Side-chain substitutions in a minibinder against mitochondrial ribosomal protein L4

The target was 54S ribosomal protein L4 of Pseudogymnoascus, a component of the large subunit of the mitochondrial ribosome. The sequence used may represent only one domain.

Target sequence: MLPKQLQSRSSAIARDLQGSMSSIRKMPPPIPKLKFPPAGMSKRNIPGIDILQIMWSPEHIVPINSKTQLTNPAHPRHEITKRKWEARTDPLWWNCLTSKQVSARSVVRSWVNIRARLAIVNALKRKGYDTNGYRIDGNCDEAPKPNLVGSLHFITRPEILRAKWPEMEEQADKIIAEVERLQTKKAKPKGKKRTIE

Starting binder, 87 residues: SEEEMIRLQAEAAGFEDAEEHAEEFRQMRQNNELMVEYISNLVMAARYEGASRRRREALKELIRMLIESVEDEEARRDLRFLLRQLQ

Structure prediction before any mutation:
């Protein structure tokens, strides 16, 4: 492990986030103990979406492909992966996987996965967020929208093979709009109504 | 050229219609992280699953063109490493 790589990654990011003199914003607190899927995630069925299976959580859940590295201290990449996820301060955690059910050919799965990820990145940008969920509209006189916070785990569905690019972009827009709706719903109290209730 | 990169991507990935995904490929190249990840996946497929000589040569040439066009030094370094894995 190269010391330069470790130093430049963590320190530079922390300094950049604290660079504004008009706001001594605390760095986001260190992410608490990492949480693993499927705990706390729910499947989202959004009308008109057939290219992606969507799992959502308002909490930060590491992707399944990192779980093996994080839960096995003997894994060669355990410490590097642990440091990556423990240092992550991004408000929106998301990833996209493509299974062999979509295609047996790995080059096809790779391109499909890139297409899906690109569609999501573009939809985030159209809605005024960066790739990591930060609001990117600066200097607005009105209170800006909050950052997107939570976790989205996508699995591509076979329908993505037939989807044209405008269809992909339309569905991605609906997905981000649903995440925005879930942020609003999260703010409302959700009381459990008990029988003696 | 853009047309040449699109053609090379189709050959390297085994797509029959280079124009079908041209716009997505163009947009993907503007995102260094996605571009490097995609190229890495193609290189791994070529090494561990096999690829025809034609596909391997197309992939090598695509990577050379990306190295010349990318502005980010970390991405360029990653691409040079990936090209070496094919040689």
């Amino acid at each position: 492990m190269l010391p330069k790589q470790l130093q430049s990654r963590s320190s530079a990011i922390a300094r950049d986030l604290q660079g504004s003199m008009s706001s001594i914003r605390k760095m986001p607190p260190p992410i608490p103990k990492l949480k693993f899927p499927p705990a706390g995630m729910s499947k989202r069925n959004i009308p008109g979406i057939d290219i992606l299976q969507i799992m959502w959580s308002p909490e930060h859940i590491v992707p399944i492909n990192s779980k093996t590295q994080l839960t096995n201290p003997a894994h060669p990449r355990h410490e590097i992966t642990k440091r990556k996820w423990e240092a992550r301060t991004d408000p929106l955690w998301w990833n996209c996987l493509t299974s062999k059910q979509v295609s047996a050919r790995s080059v096809v799965r790779s391109w499909v996965n890139i297409r899906a990820r690109l569609a999501i990145v573009n939809a985030l940008k159209r809605k005024g967020y960066d790739t990591n969920g930060y609001r990117i509209d600066g200097n607005c006189d009105e209170a800006p929208k909050p950052n997107l916070v939570g976790s989205l785990h996508f699995i591509t569905r076979p329908e993505i093979l037939r989807a044209k690019w405008p269809e992909m972009e339309e569905q991605a827009d609906k997905i981000i709009a649903e995440v925005e709706r879930l942020q609003t719903k999260k703010a409302k109290p959700k009381g459990k109504k008990r029988t003696i209730e | 050229s853009e047309e040449e990169m699109i053609r090379l991507q189709a050959e390297a990935a085994g797509f029959e219609d280079a124009e079908e995904h041209a716009e997505e490929f163009r947009q993907m190249r503007q995102n260094n992280e996605l571009m490097v990840e995609y190229i890495s996946n193609l290189v791994m497929a070529a090494r561990y699953e096999g690829a025809s000589r034609r596909r391997r040569e197309a992939l090598k040439e695509l990577i050379r063109m990306l190295i010349e066009s990318v502005e980010d030094e970390e991405a360029r370094r990653d691409l040079r490493f990936l090209l070496r894995q094919l040689q």

The site was mainly helical. It comprised the target's stretch from Arg105 to Asn122, where hydrophobic side chains lie among arginines, together with Lys164, Trp165, Glu169 and the amino terminus. All structures and binding outcomes described here were predicted by computer, and none was measured. Each mutant was made from, and compared with, the best design up to that point, termed the reference. Substitutions always refer to the binder.

1. Changing Phe25 to Arg in helix 2 sent computed binding down sharply. The phenylalanine had only grazed the target's Trp111, yet the mutant could not be placed on the target with confidence. The ring may have supported the binder's own packing, or an added positive charge may have been unwelcome near this arginine-rich site.

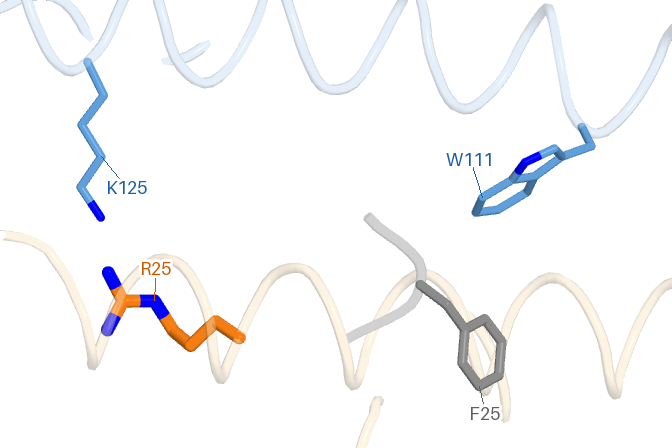
Phe25 to Arg, overlaid on the earlier pose near the target's Trp111 and Lys125, with the old side chain in gray, the new in orange and target residues in blue. In every panel, a dashed line is a polar contact in that particular model; the text follows the consensus of the predictions, so the two can differ.

2. With Phe15 to Asp, in the loop after helix 1, computed binding went down. Phe15 had rested against the target's Trp111, and without it no reliable pose emerged. A short carboxylate is probably a poor replacement for an aromatic ring against the broad indole surface.

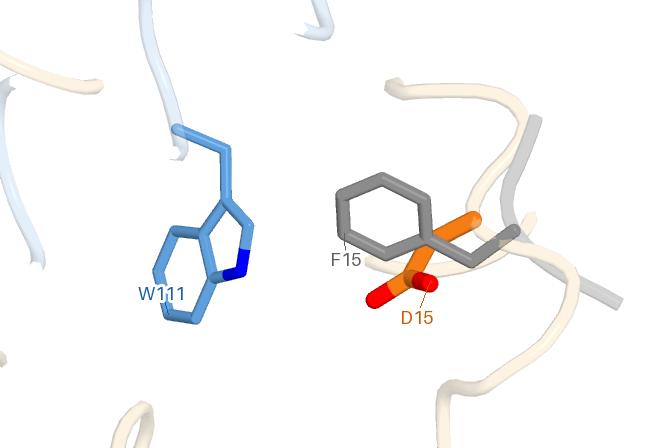
Phe15 to Asp beside the target's Trp111.

3. Glu37 to Tyr, in helix 3, left computed binding essentially unchanged. The glutamate had lain against the target's Ile114 and formed a salt bridge with Arg117, whereas the tyrosine packed against both. The added ring contact may have compensated for the lost charge pair. The reference kept Glu37.

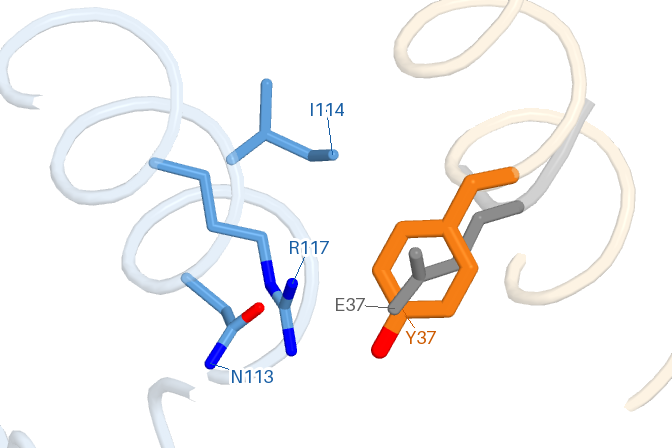
Glu37 to Tyr with the target's Asn113, Ile114 and Arg117.

4. Computed binding went up when Glu2 was changed to Asp at the start of helix 1. Neither residue made a persistent contact with the target, although the pose shifted. Aspartate often suits the first turn of a helix, but the contacts did not explain the gain. This mutant became the reference.

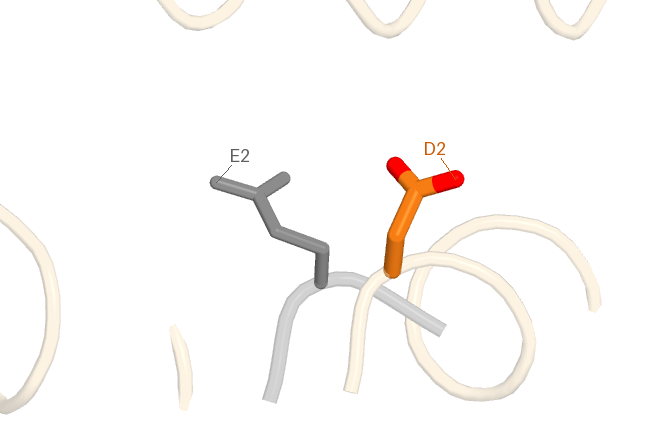
Glu2 to Asp, with no target residue close enough to show.

5. Gln9 to Leu, also in helix 1, produced a large fall in computed binding. The glutamine had made only marginal contact with the target's Trp111, and the mutant had no dependable pose. Leucine might seem a natural partner for tryptophan, but this position may have needed a polar amide for reasons the contacts did not reveal.

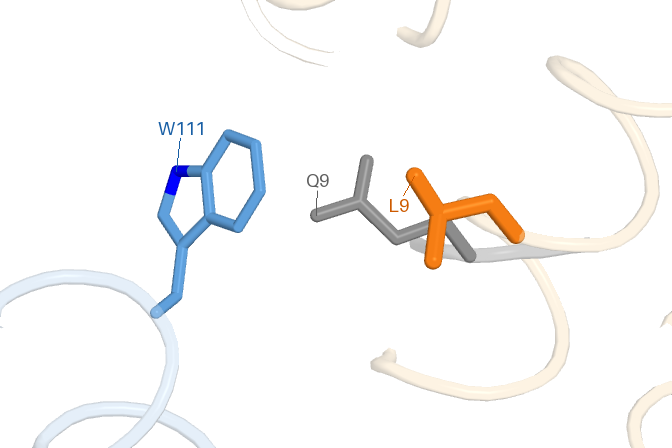
Gln9 to Leu near the target's Trp111.

6. Computed binding held about level after Ala13 to Met in helix 1. The backbone hydrogen bond to the target's Arg105 survived, and the longer side chain reached Trp111 as the pose shifted. The position evidently had room for methionine, but the extra packing brought no net benefit, and the reference retained alanine.

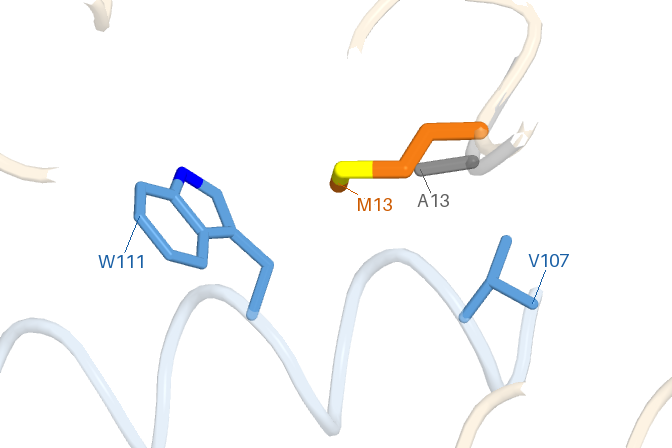
Ala13 to Met beside the target's Val107 and Trp111.

7. Replacing Tyr38 with Asn in helix 3 drove computed binding far down. The tyrosine had packed against the target's Trp111 and Ile114, and the mutant yielded no trustworthy pose. A small polar amide presumably could not cover the hydrophobic surface that the ring had occupied.

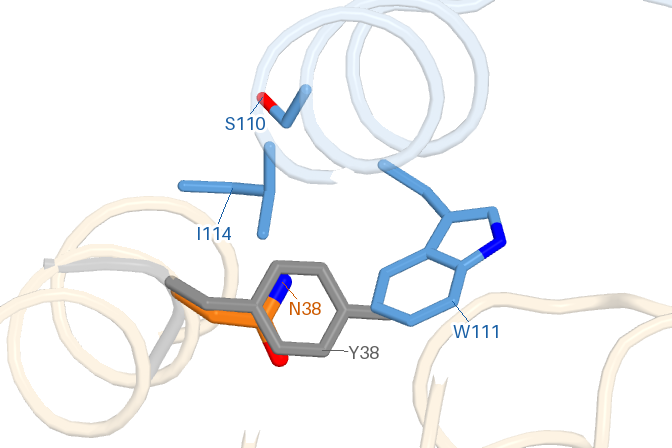
Tyr38 to Asn, overlaid on the earlier pose, with the target's Ser110, Trp111 and Ile114.

8. Ala13 to Met, Met44 to Gln and Ala75 to Thr were introduced together, and computed binding went up. Met13 kept the backbone bond to the target's Arg105 and lay against Val107 and Trp111. Positions 44 (helix 3) and 75 (helix 5) had no stable target contact before or after. In the shifted pose, the binder's Glu23 and Gln27 engaged Trp165 by packing and hydrogen bonding respectively, and Glu24 packed against Arg115 while His21 ceased to. Met13 alone had been neutral, so no single substitution could be credited. All three entered the reference.

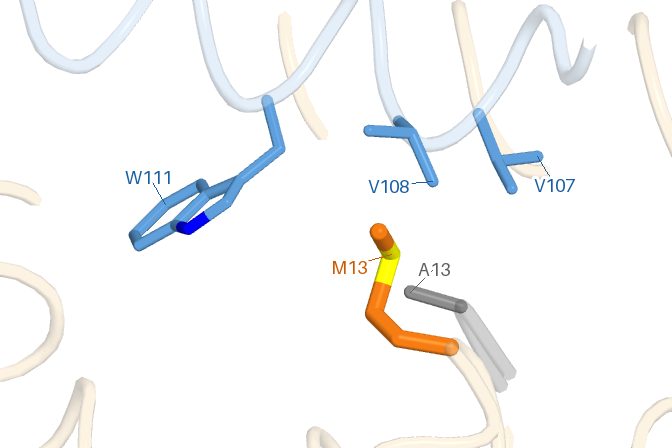
Ala13 to Met in the triple mutant, with the target's Val107, Val108 and Trp111.

9. Leu42 to Val, in helix 3, lowered computed binding. Leucine had packed against the target's Val107, which the shorter valine scarcely reached. The binder gained a salt bridge from Glu20 to Lys164 and a hydrogen bond from His21 to Trp111, but these apparently did not offset the poorer hydrophobic fit or valine's lower helix propensity.

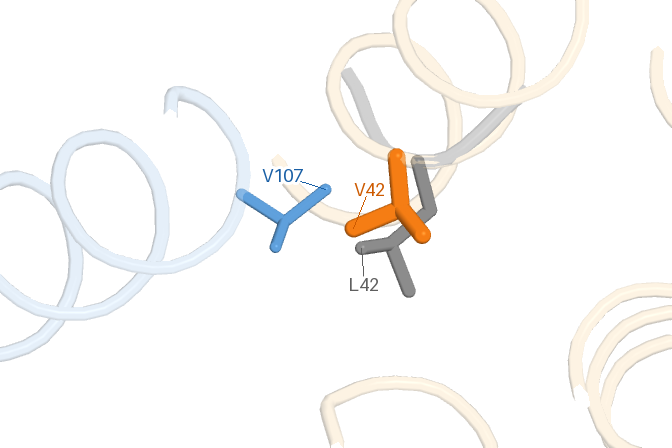
Leu42 to Val opposite the target's Val107.

10. Computed binding went down with Tyr38 to Met. Methionine preserved the contact with the target's Trp111 but not that with Ile114, which the binder's Met28 picked up. Hydrophobicity alone thus seemed insufficient at position 38, where a flexible chain may have filled the space less well than a flat ring.

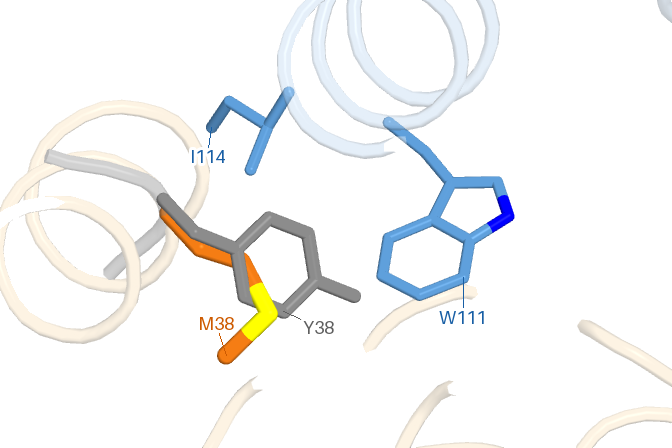
Tyr38 to Met with the target's Trp111 and Ile114.

11. A steep drop in computed binding followed Gln44 to Leu. Neither side chain had a lasting contact with the target, but the pose moved. The binder's Glu23, Glu24 and Leu34 lost their packing against Trp165, Arg115 and Ile114 respectively, while Met28 gained contact with Ile114. The effect appeared indirect, and the contacts did not show why leucine displaced the binder.

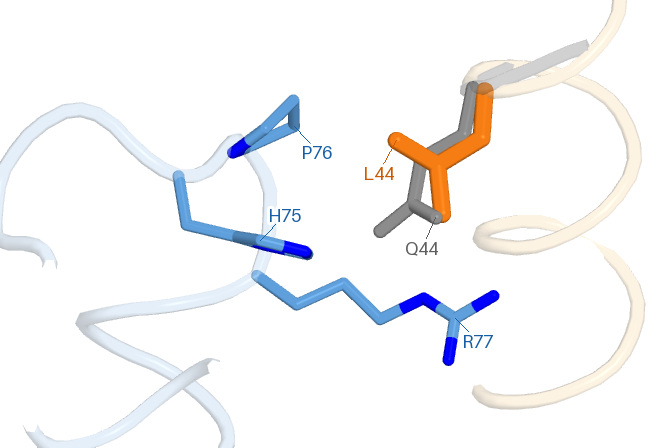
Gln44 to Leu, with the old binder overlaid on the new pose, near the target's His75, Pro76 and Arg77.

12. When His21 in helix 2 was changed to Phe, computed binding went down markedly. Histidine had sat against the target's Trp111, whereas the mutant lacked a credible pose. Aromatic character was not enough here, perhaps because the site required the smaller size or the polar nitrogens of the imidazole.

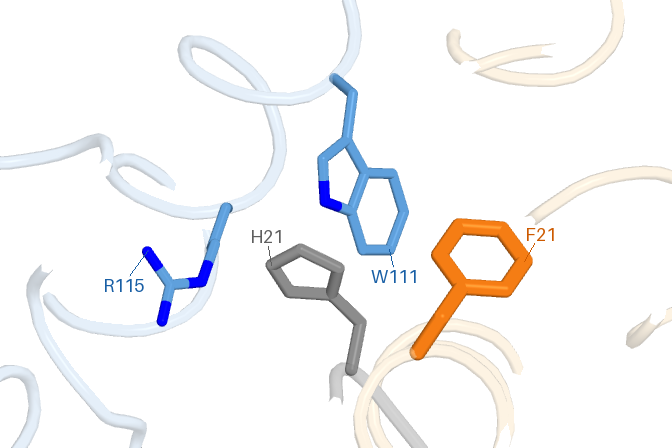
His21 to Phe with the target's Trp111 and Arg115.

13. Thr75 to Ile, in helix 5, reduced computed binding. Neither residue touched the target consistently, although the binder's Gln27 lost its hydrogen bond to Trp165. How exchanging a hydroxyl for a larger nonpolar group caused that change was unclear.

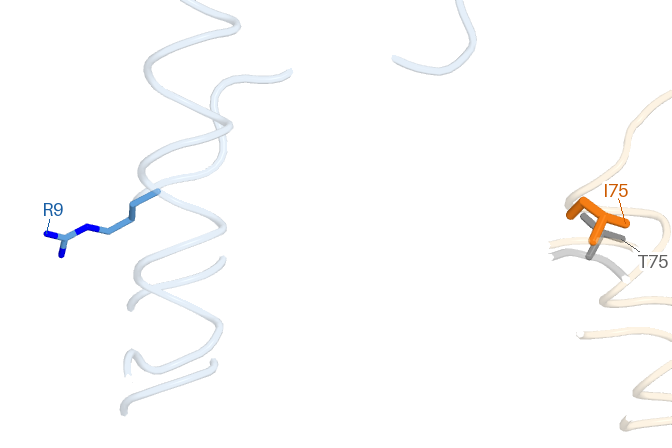
Thr75 to Ile near the target's Arg9.

14. For Arg55 to Gln, in helix 4, computed binding went down. The arginine had stood close to the like charge of the target's Arg105, which glutamine only brushed. The binder's Gln27 gained packing against Leu118 and Asn41 a hydrogen bond to Ser110, but the bond from Gln27 to Trp165 disappeared. Any relief of repulsion was apparently outweighed, possibly because Arg55 helped to hold the binder's shape.

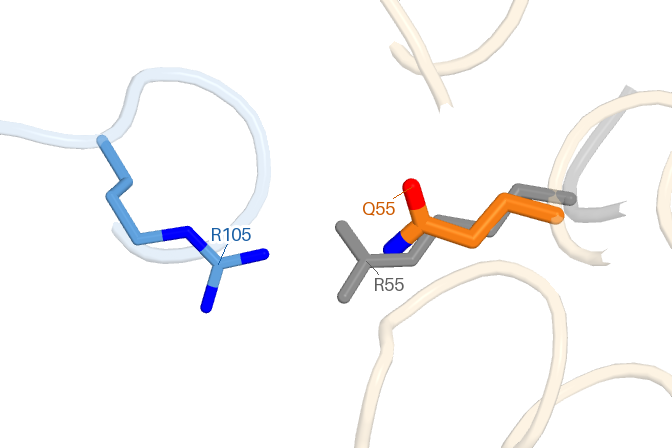
Arg55 to Gln beside the target's Arg105.

15. Met28 to Phe, in helix 2, brought computed binding down. Methionine had lightly touched the target's Trp111, Ile114 and Leu118, and phenylalanine packed more fully against Trp111 and Ile114. However, the pose shifted. The binder's Met13 lost its hold on Arg105 and Val107, and His21 left Trp111, although Glu20 paired with Lys164. The rigid ring probably won its contacts at the expense of others.

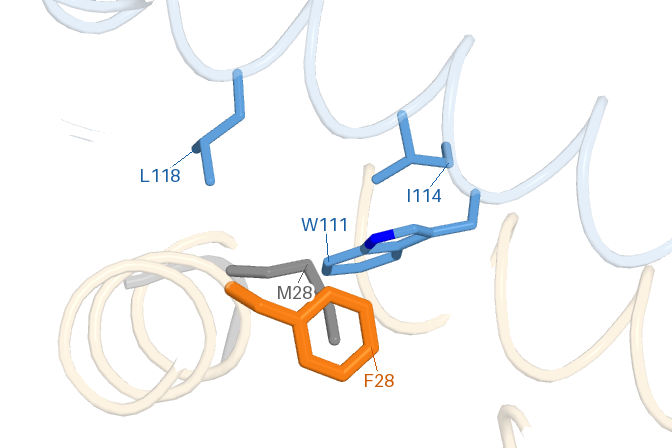
Met28 to Phe with the target's Trp111, Ile114 and Leu118.

16. Computed binding declined with Tyr38 to Gln. Glutamine still contacted the target's Trp111 and Ile114, and the binder's Met28 and Asn31 gained packing against Trp111 and Leu118 respectively. Yet His21 lost contact with Trp111, and Gln27 no longer bonded to Trp165. Together with the Asn and Met mutants, this suggested that the ring's shape and area mattered more than simply reaching the same partners.

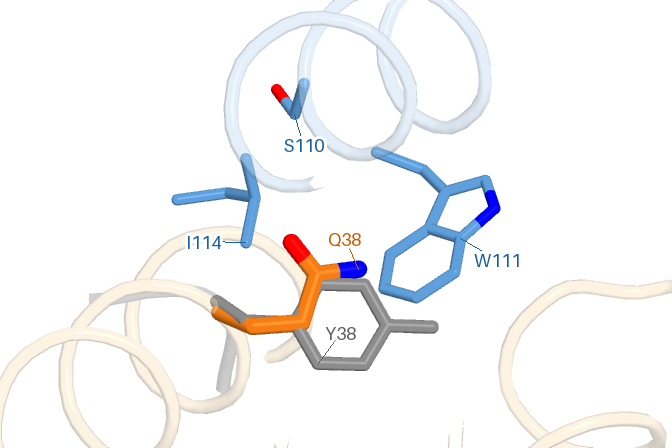
Tyr38 to Gln with the target's Ser110, Trp111 and Ile114.

17. Ile6 to Thr, in helix 1, sent computed binding up substantially. Position 6 had no sustained target contact in either form. Elsewhere, the binder's Glu20 formed a salt bridge with Lys164, Glu24 a hydrogen bond with Trp111, and Gln27 a hydrogen bond with Glu169. The smaller, more polar residue may have let helix 2 settle more favorably, though the mechanism remained uncertain. This mutant became the reference.

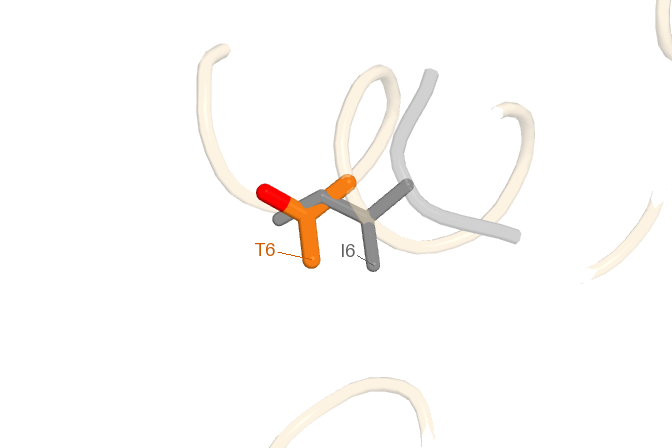
Ile6 to Thr, with no target residue close enough to show.

The best design overall was mutant 17, which carried Asp2, Thr6, Met13, Gln44 and Thr75. Its computed binding was far above that of the starting binder, and its interface was predicted with confidence.

Final sequence: SDEEMTRLQAEAMGFEDAEEHAEEFRQMRQNNELMVEYISNLVQAARYEGASRRRREALKELIRMLIESVEDEETRRDLRFLLRQLQ

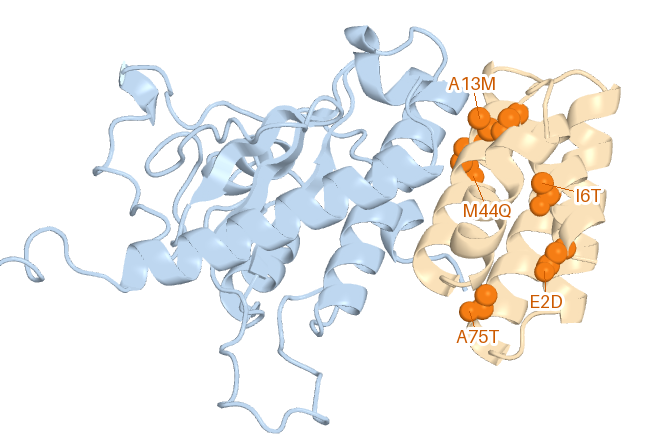
The final complex, with the target in pale blue, the binder in pale orange and the side chains that differ from the start as orange spheres.

The predictions favored a binder that covered the target's Val107, Trp111 and Ile114 with well-fitted side chains. Trp111 was met by the binder's Met13, Phe15, His21 and Glu24, Ile114 by Met28, Glu37 and Tyr38, and Val107 by Met13 and Leu42. Against the alternatives tried, the preferences were for aromatic rings at 15, 25 and 38, histidine at 21, a flexible methionine at 28 and the reach of leucine at 42. Position 37 accepted either glutamate or tyrosine beside Arg117.

Around this center, the favored design paired the binder's Glu20 and Glu24 with the target's Lys164 and Arg115, while Gln27 hydrogen-bonded to Asn122, Trp165 and Glu169. Binder residues Glu23, Leu34, Asn41, Glu49 and Phe81 added contacts with Trp165, Leu118, Ser110, Ser106 and Leu2 of the target respectively. None of these binder positions was varied, so their requirements remained untested.

Beyond the direct contacts, the predictions favored Asp2 and Thr6, and polar residues over leucine or isoleucine at 9, 44 and 75. They argued against shrinking the central hydrophobic side chains, adding bulk at 21 or 28, and trading Arg55 for glutamine merely because it lay near a like charge.